Scientist: The target is the TnpV protein from Eubacterium: MNITYSQQGDYLLPDLTVPEEMPMPQGRYASLRKTYLMQHHYGLYLNLLTQGKLNAHLTEIQETASRRMAQIIRQMMEIEDVSETLKANNPMKWTGLVNNIQRGAEEQILQELIYN

The starting binder is a nanobody: QVQLQESGGGLVQAGGSLRLSCAASGTISGINVMGWYRQAPGKEREFVATISRSGKTLYADSVKGRFTISRDNAKNTVYLQMNSLKPEDTAVYYCAVIILDGRLKFYWGQGTQVTVSS

Predicted complex (target, then binder):
Amino acid sequence: MNITYSQQGDYLLPDLTVPEEMPMPQGRYASLRKTYLMQHHYGLYLNLLTQGKLNAHLTEIQETASRRMAQIIRQMMEIEDVSETLKANNPMKWTGLVNNIQRGAEEQILQELIYN
Amino acid sequence: QVQLQESGGGLVQAGGSLRLSCAASGTISGINVMGWYRQAPGKEREFVATISRSGKTLYADSVKGRFTISRDNAKNTVYLQMNSLKPEDTAVYYCAVIILDGRLKFYWGQGTQVTVSS
């Protein structure tokens, strides 16, 4: 069975594409979620797998996690004035804030979406 | 740890107003941002508004001009004045405190239901 998904254009026929046989999504959060389900929620993992819904679930997780990461980072950088001006005037502070925001956003996303 | 208590939700007619409050208790140190998020049935939680300790605000485009966020730093309380409410604003509204203290951490309230009838 060779079901291809339109890259990002629309397309055409993914239902025929059967959602139950969507390809394994690529991405760090999808991989982490799959591993977590297999190790800690094996019954749910098997239910999703046997219903052909596992890859759709992992795709939704990856897309949601990536979107929320970008949103959190952008919002925090704006509200705390983590700007190009700050980078020019105090690059060590800028780097520290960016790193802390990125790590904290990821910890939040992991707890909220991945490790539950 | 931070504990959040929301109040002020309820049922209101379209075009009406509500004011939400959220008091934060516990350890709040360093850079902190308070705000509101909402979640309608079947949808993911979405950003509504945030306010920094210095008073800088951010709003979602869908609420700009209708909602006003404010905070009382002495009481660690954040408010959301919601005017010109629409049925699309119906959701559970969650208070959030975001603390940047070496790491960024989110704390959430239990949520308060806002229902806007047409």

Where does it sit?

Colleague: On a mostly helical surface. With each chain numbered sequentially, rather than by an antibody scheme, binder Val33 in CDR1 and Ser52, Lys56 and Leu58 in CDR2 surround target Ile79. CDR3 covers target Ile72, Met76 and the helix from Asn100 to Gln108. The structures and every change in binding are predictions, not measurements.

Scientist: What does the first trial, Arg103Thr in CDR3, do?

Colleague: Its predicted effect is neutral, so the starting design remains the running best. Binder Arg103 forms a salt bridge with target Glu107, which threonine hardly reaches. The bridge appears dispensable.

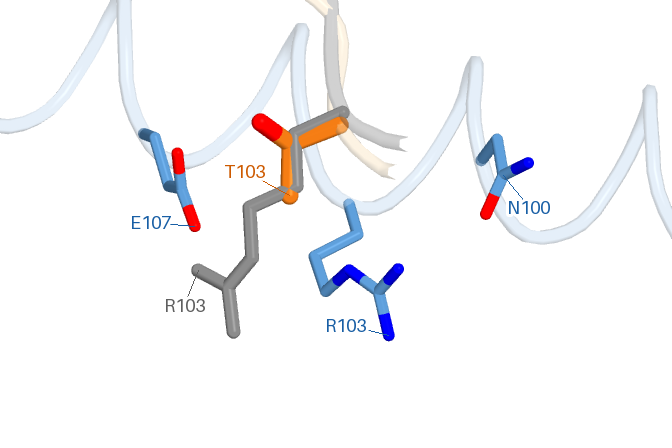
Arg103Thr near target Asn100, Arg103 and Glu107, with the old side chain gray, the new one orange and target residues blue. Throughout, dashed lines are the polar contacts of just the one model drawn; the text counts only contacts that most of the models share.

Scientist: And Phe106Ser, in the same loop?

Colleague: The predicted effect is negative. Phenylalanine rests against target Ile72 and Gln108, whereas with serine the binder cannot be placed reliably. A small polar group probably cannot replace the ring's packing.

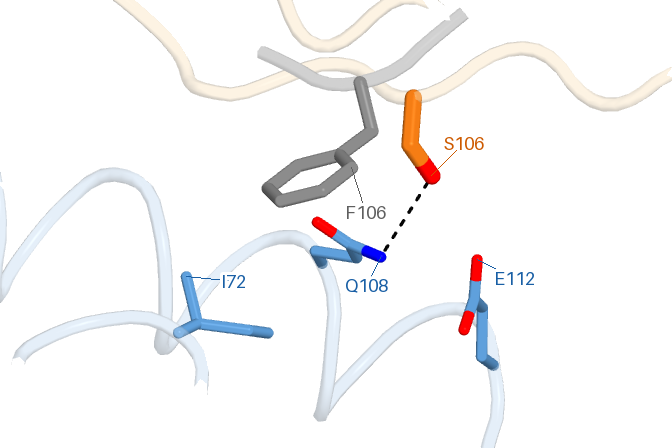
Phe106Ser beside target Ile72, Gln108 and Glu112.

Scientist: What about Phe106Trp?

Colleague: That mutation is predicted to be negative. The phenylalanine contacts with target Ile72 and Gln108 give way to an uncertain binding arrangement. Aromatic character alone seems insufficient, and the larger ring may not fit.

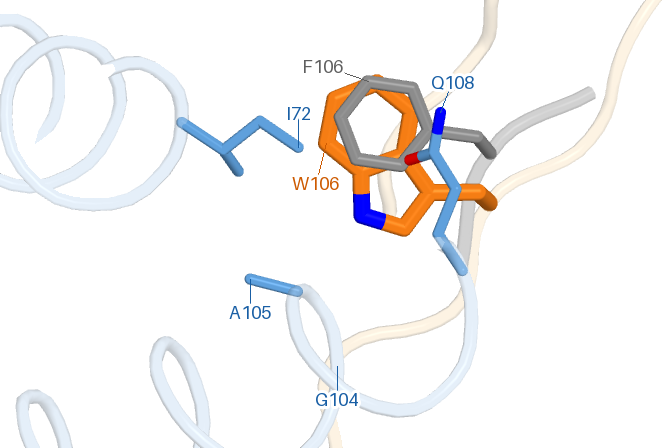
Phe106Trp among target Ile72, Gly104, Ala105 and Gln108.

Scientist: How does Thr50Arg in CDR2 fare?

Colleague: The prediction is negative. Threonine only grazes target Ile79, and arginine yields no dependable model of the complex. A long, charged side chain may be hard to accommodate beside that hydrophobic residue.

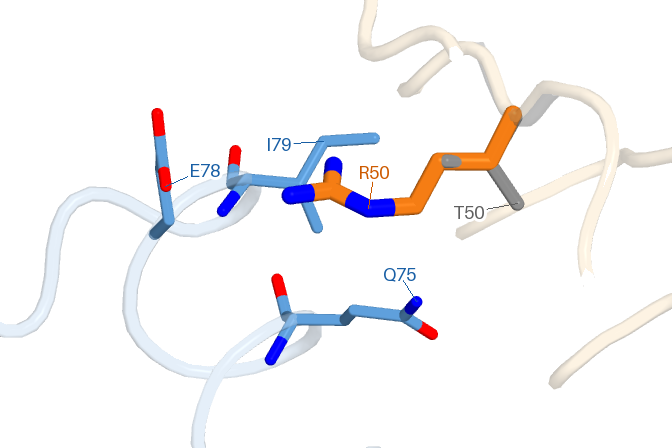
Thr50Arg laid onto the earlier design's pose, near target Gln75, Glu78 and Ile79.

Scientist: What happens with Ser52Asn, also in CDR2?

Colleague: The predicted effect is strongly positive, and this becomes the running best. Serine simply lies against target Ile79. Asparagine keeps that contact and adds a hydrogen bond to the same residue's backbone, while binder Val33 gains contact with target Glu80. The longer amide plausibly reaches a backbone partner that serine cannot.

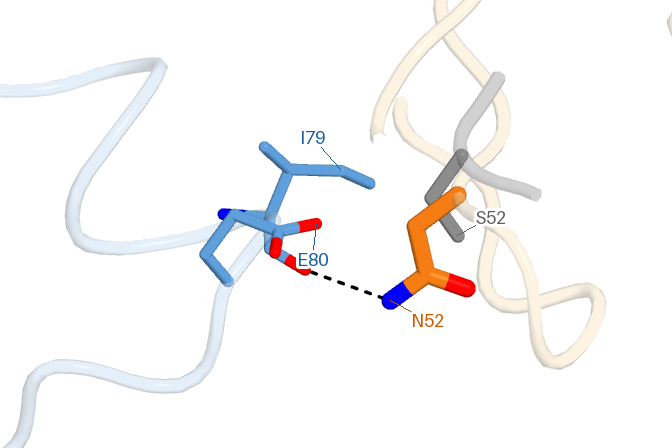
Ser52Asn beside target Ile79 and Glu80.

Scientist: With Asn52 carried forward, what does Leu100Gln in CDR3 do?

Colleague: It has a negative predicted effect. In the running best, this leucine touches target Met76 and Glu80, and its backbone hydrogen-bonds to target Asn100. Glutamine merely brushes Asn100, and binder Val33, Arg103 and Leu104 lose packing against target Ile79, Glu107 and Gly104, respectively. A nonpolar side chain here may help seat the wider interface.

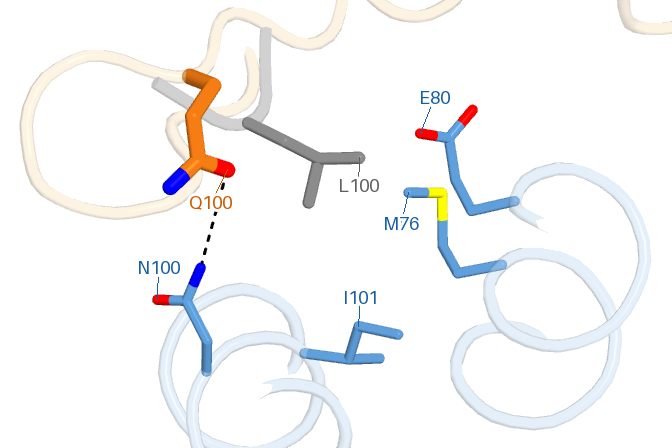
Leu100Gln among target Met76, Glu80, Asn100 and Ile101.

Scientist: And Leu104Ala, further along CDR3?

Colleague: The prediction is strongly positive, so Ala104 joins Asn52 in the running best. Leucine contacts target Asn100, Ile101 and Gly104, with a hydrogen bond from its backbone to Asn100. Alanine gives up the packing and bonds to Asn100 backbone to backbone. Binder Arg103 and Phe106 now lie against target Gly104, though the arginine loses packing on target Glu107. Removing bulk probably lets the loop settle closer to the helix, where glycine leaves room.

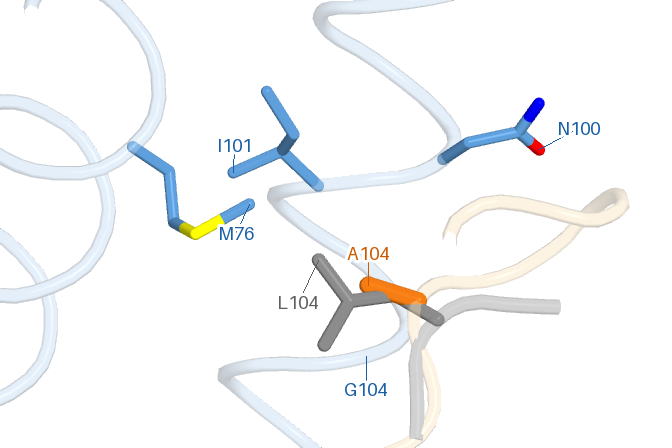
Leu104Ala among target Met76, Asn100, Ile101 and Gly104.

Scientist: On that double mutant, what about Ile51Tyr in CDR2?

Colleague: Its predicted effect is negative. Isoleucine has marginal contact with target Ile79, tyrosine finds no consistent partner, and binder Val33 loses its packing on Ile79. The cost may be indirect, through a shift in the loops.

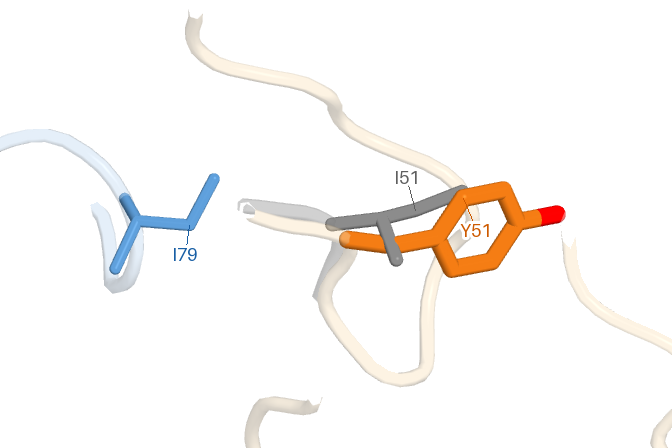
Ile51Tyr near target Ile79.

Scientist: How does Asn52Asp turn out?

Colleague: Strongly negative, by prediction. Asparagine packs against target Ile79 and bonds to its backbone, but aspartate leaves the binder's placement uncertain. Although similar in size, aspartate lacks the amide's hydrogen-bond donor and brings negative charge near target Glu80. Either could matter.

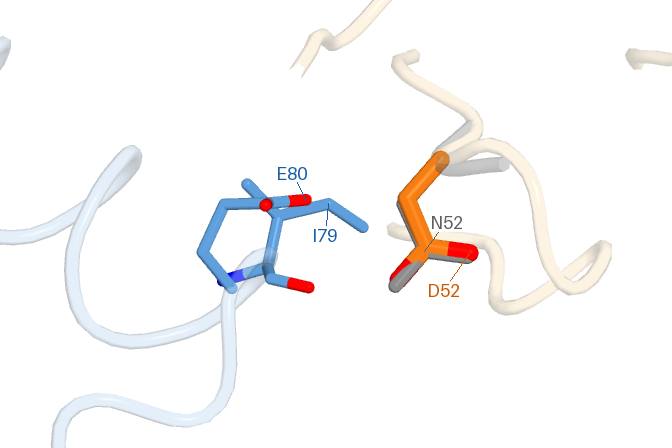
Asn52Asp laid onto the earlier design's pose, beside target Ile79 and Glu80.

Scientist: What does Phe106His do?

Colleague: A large negative effect is predicted. Histidine keeps phenylalanine's contacts with target Gly104 and Gln108 and adds a hydrogen bond to the latter, but loses target Ile72. Binder Arg103 also loses contact with target Arg103 and Gly104. The new bond apparently cannot repay the lost hydrophobic packing.

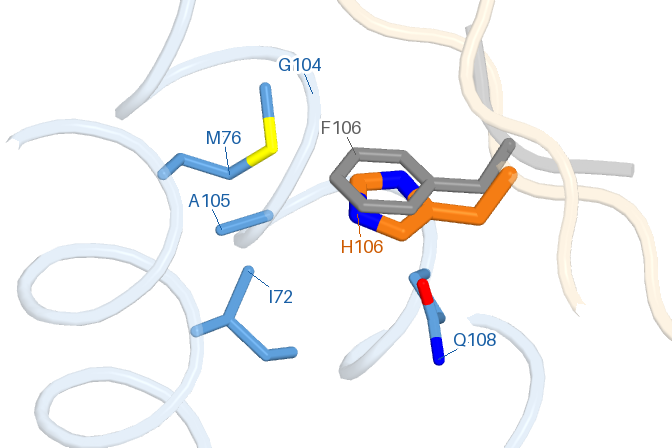
Phe106His among target Ile72, Met76, Gly104, Ala105 and Gln108.

Scientist: And Ile98Val in CDR3?

Colleague: Predicted binding is essentially unchanged, and isoleucine stays. Both side chains rest on target Met76, so the extra carbon seems to add little.

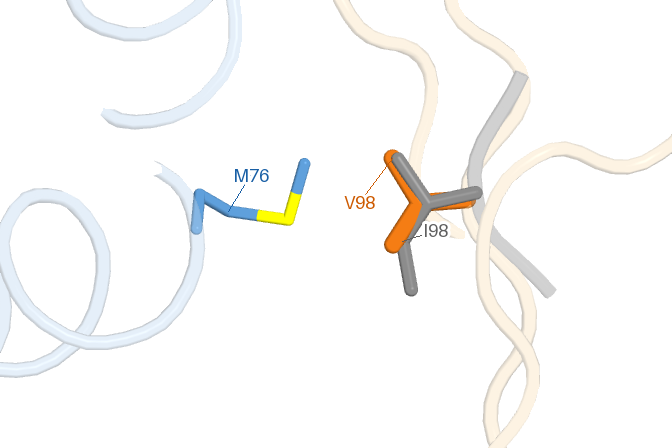
Ile98Val beside target Met76.

Scientist: What about Ser54Arg in CDR2?

Colleague: The prediction is neutral, and serine stays. Neither residue makes lasting contact with the target, which probably explains why the added length and charge matter so little.

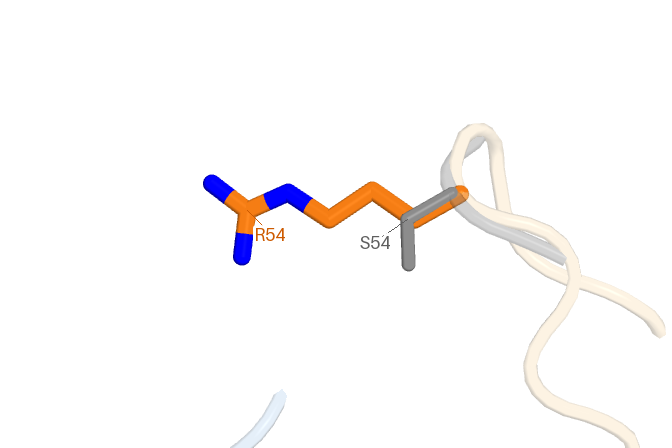
Ser54Arg, with no target residue close enough to be drawn.

Scientist: How does the binder's Arg103Gln fare?

Colleague: Its predicted effect is neutral, so it is not carried forward. Both residues lie against target Arg103 and Gly104. Glutamine trades the salt bridge to target Glu107 for a hydrogen bond and removes a positive charge near target Arg103, while binder Asn32 gains a hydrogen bond to target Glu80. These changes may balance out, and as with threonine, the bridge looks optional.

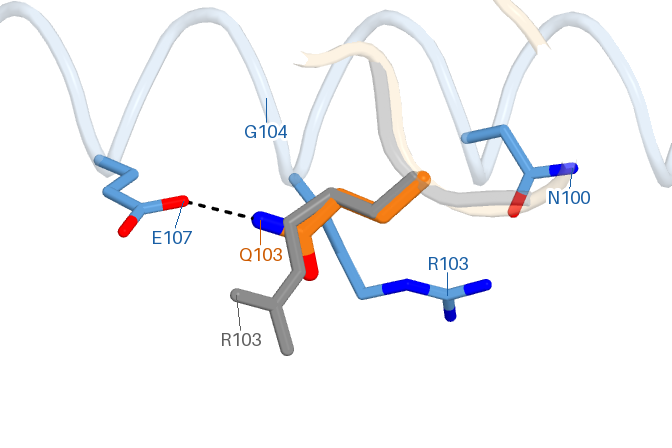
Arg103Gln near target Asn100, Arg103, Gly104 and Glu107.

Scientist: What happens with Gly102Gln in CDR3?

Colleague: The predicted effect is negative. Both residues hydrogen-bond through their backbone to target Asn100, and binder Asp101 and Ala104 even gain backbone bonds to it. The contacts do not explain this result.

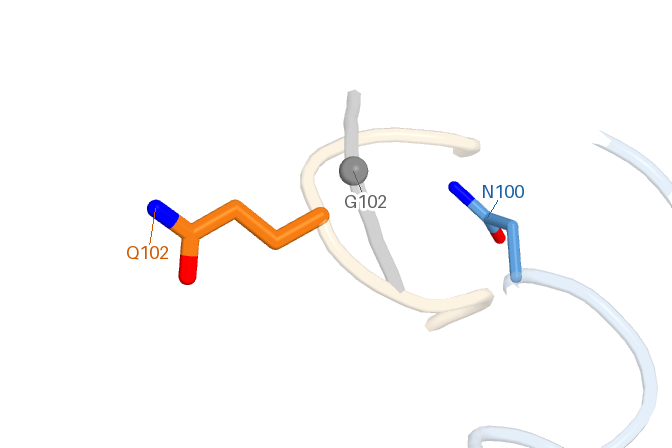
Gly102Gln beside target Asn100.

Scientist: And Asn52Phe?

Colleague: That trial has a strongly negative predicted effect. The binder adopts a different pose, with the packing and hydrogen bond at target Ile79 gone and phenylalanine just skimming target Thr95. The ring cannot make asparagine's bond and may be too bulky for the original position.

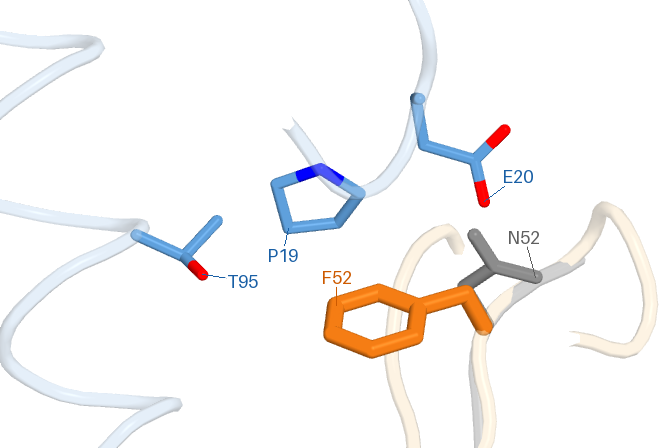
Asn52Phe with the old binder laid onto the new pose, near target Pro19, Glu20 and Thr95.

Scientist: What does Gly102Asn do?

Colleague: It comes out negative in the prediction. Glycine's backbone bond to target Asn100 disappears, and asparagine only grazes target Asn100 and Arg103, although binder Asp101 gains a backbone bond to Asn100. Since glutamine keeps the bond and also does worse, the loop may rely on glycine's small size or backbone freedom.

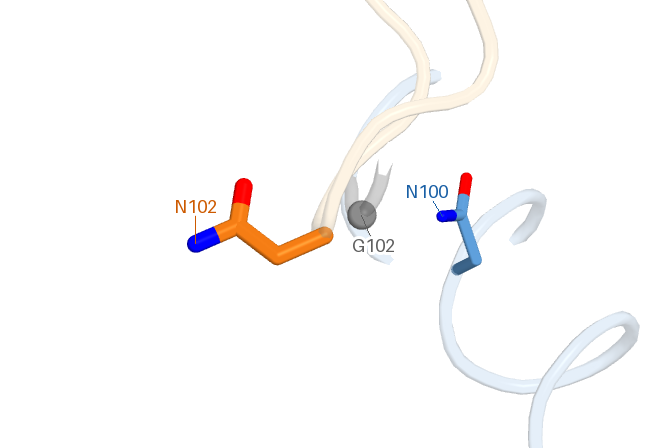
Gly102Asn beside target Asn100.

Scientist: What about Ala104Arg?

Colleague: The predicted effect is large and negative. Arginine touches and hydrogen-bonds to target Asn100, but loses alanine's backbone-to-backbone bond and puts positive charge near target Arg103. Contacts shift elsewhere too: binder Leu100 leaves target Met76 while binder Phe106 reaches it. Together with leucine's result, this suggests that bulk is unwelcome here, perhaps compounded by repulsion.

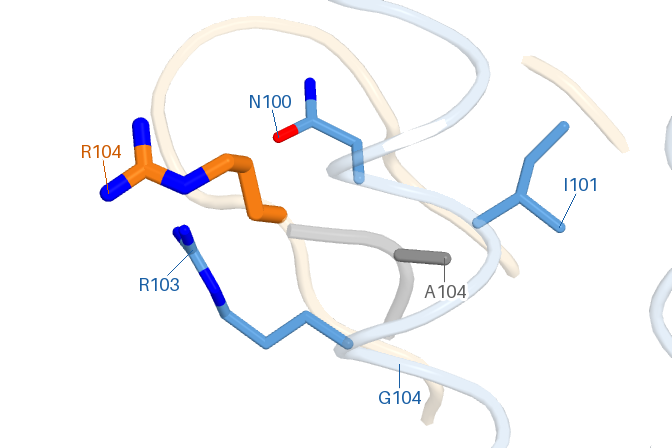
Ala104Arg among target Asn100, Ile101, Arg103 and Gly104.

Scientist: How does Leu58His in CDR2 fare?

Colleague: The prediction is strongly negative. Leucine lies against target Glu78 and Ile79, whereas histidine produces no trustworthy placement. A rigid, polar ring is probably a poor cover for the hydrophobic Ile79.

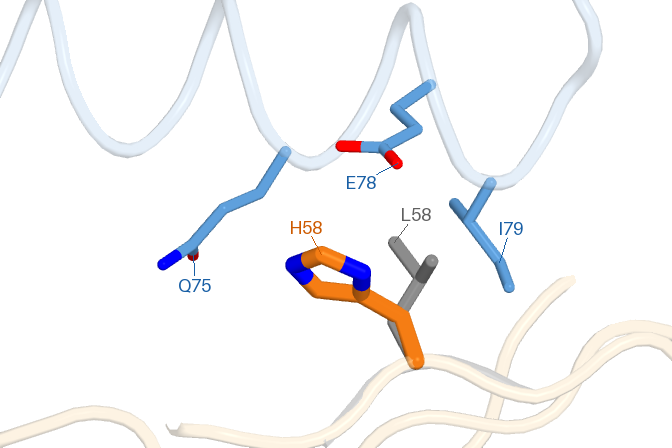
Leu58His laid onto the earlier design's pose, near target Gln75, Glu78 and Ile79.

Scientist: Which design is best overall?

Colleague: The one carrying Ser52Asn and Leu104Ala. Its interface is confidently modelled, and it is predicted to bind far better than the start: QVQLQESGGGLVQAGGSLRLSCAASGTISGINVMGWYRQAPGKEREFVATINRSGKTLYADSVKGRFTISRDNAKNTVYLQMNSLKPEDTAVYYCAVIILDGRAKFYWGQGTQVTVSS

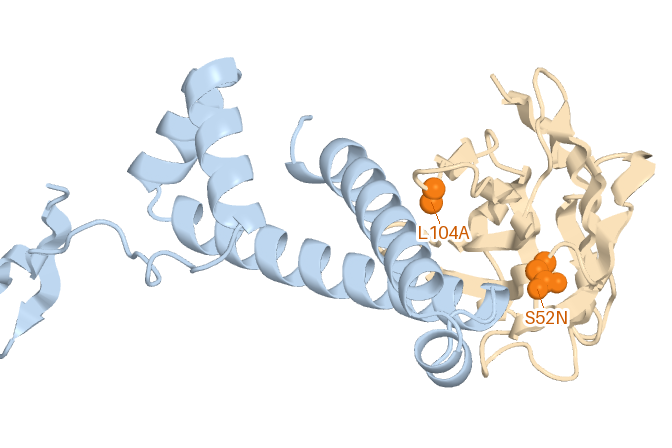
The final complex, with the target pale blue, the binder pale orange and the Ser52Asn and Leu104Ala side chains as orange spheres.

Scientist: So what does this target want from a binder?

Colleague: Around target Ile79, the predictions favor nonpolar cover from binder Val33 and Leu58, plus a neutral amide at binder position 52 to bond with the target backbone. In CDR3 they favor leucine at 100 against target Met76, and phenylalanine at 106 against target Ile72, Gly104 and Gln108. Between these, they favor small residues, binder Gly102 and Ala104, whose backbones bond to target Asn100.

Salt bridges also link binder Glu44 to target Arg67 and Arg68, and binder Lys56 to target Asp81, though no trial tests their worth. Binder positions 54, 98 and 103 tolerate the mutations tried.

The predictions argue against the larger replacements tried at binder positions 50, 51 and 102, bulk at 104, an acid or a large ring at 52, polar substitutes at 58, 100 and 106, and a bigger ring at 106.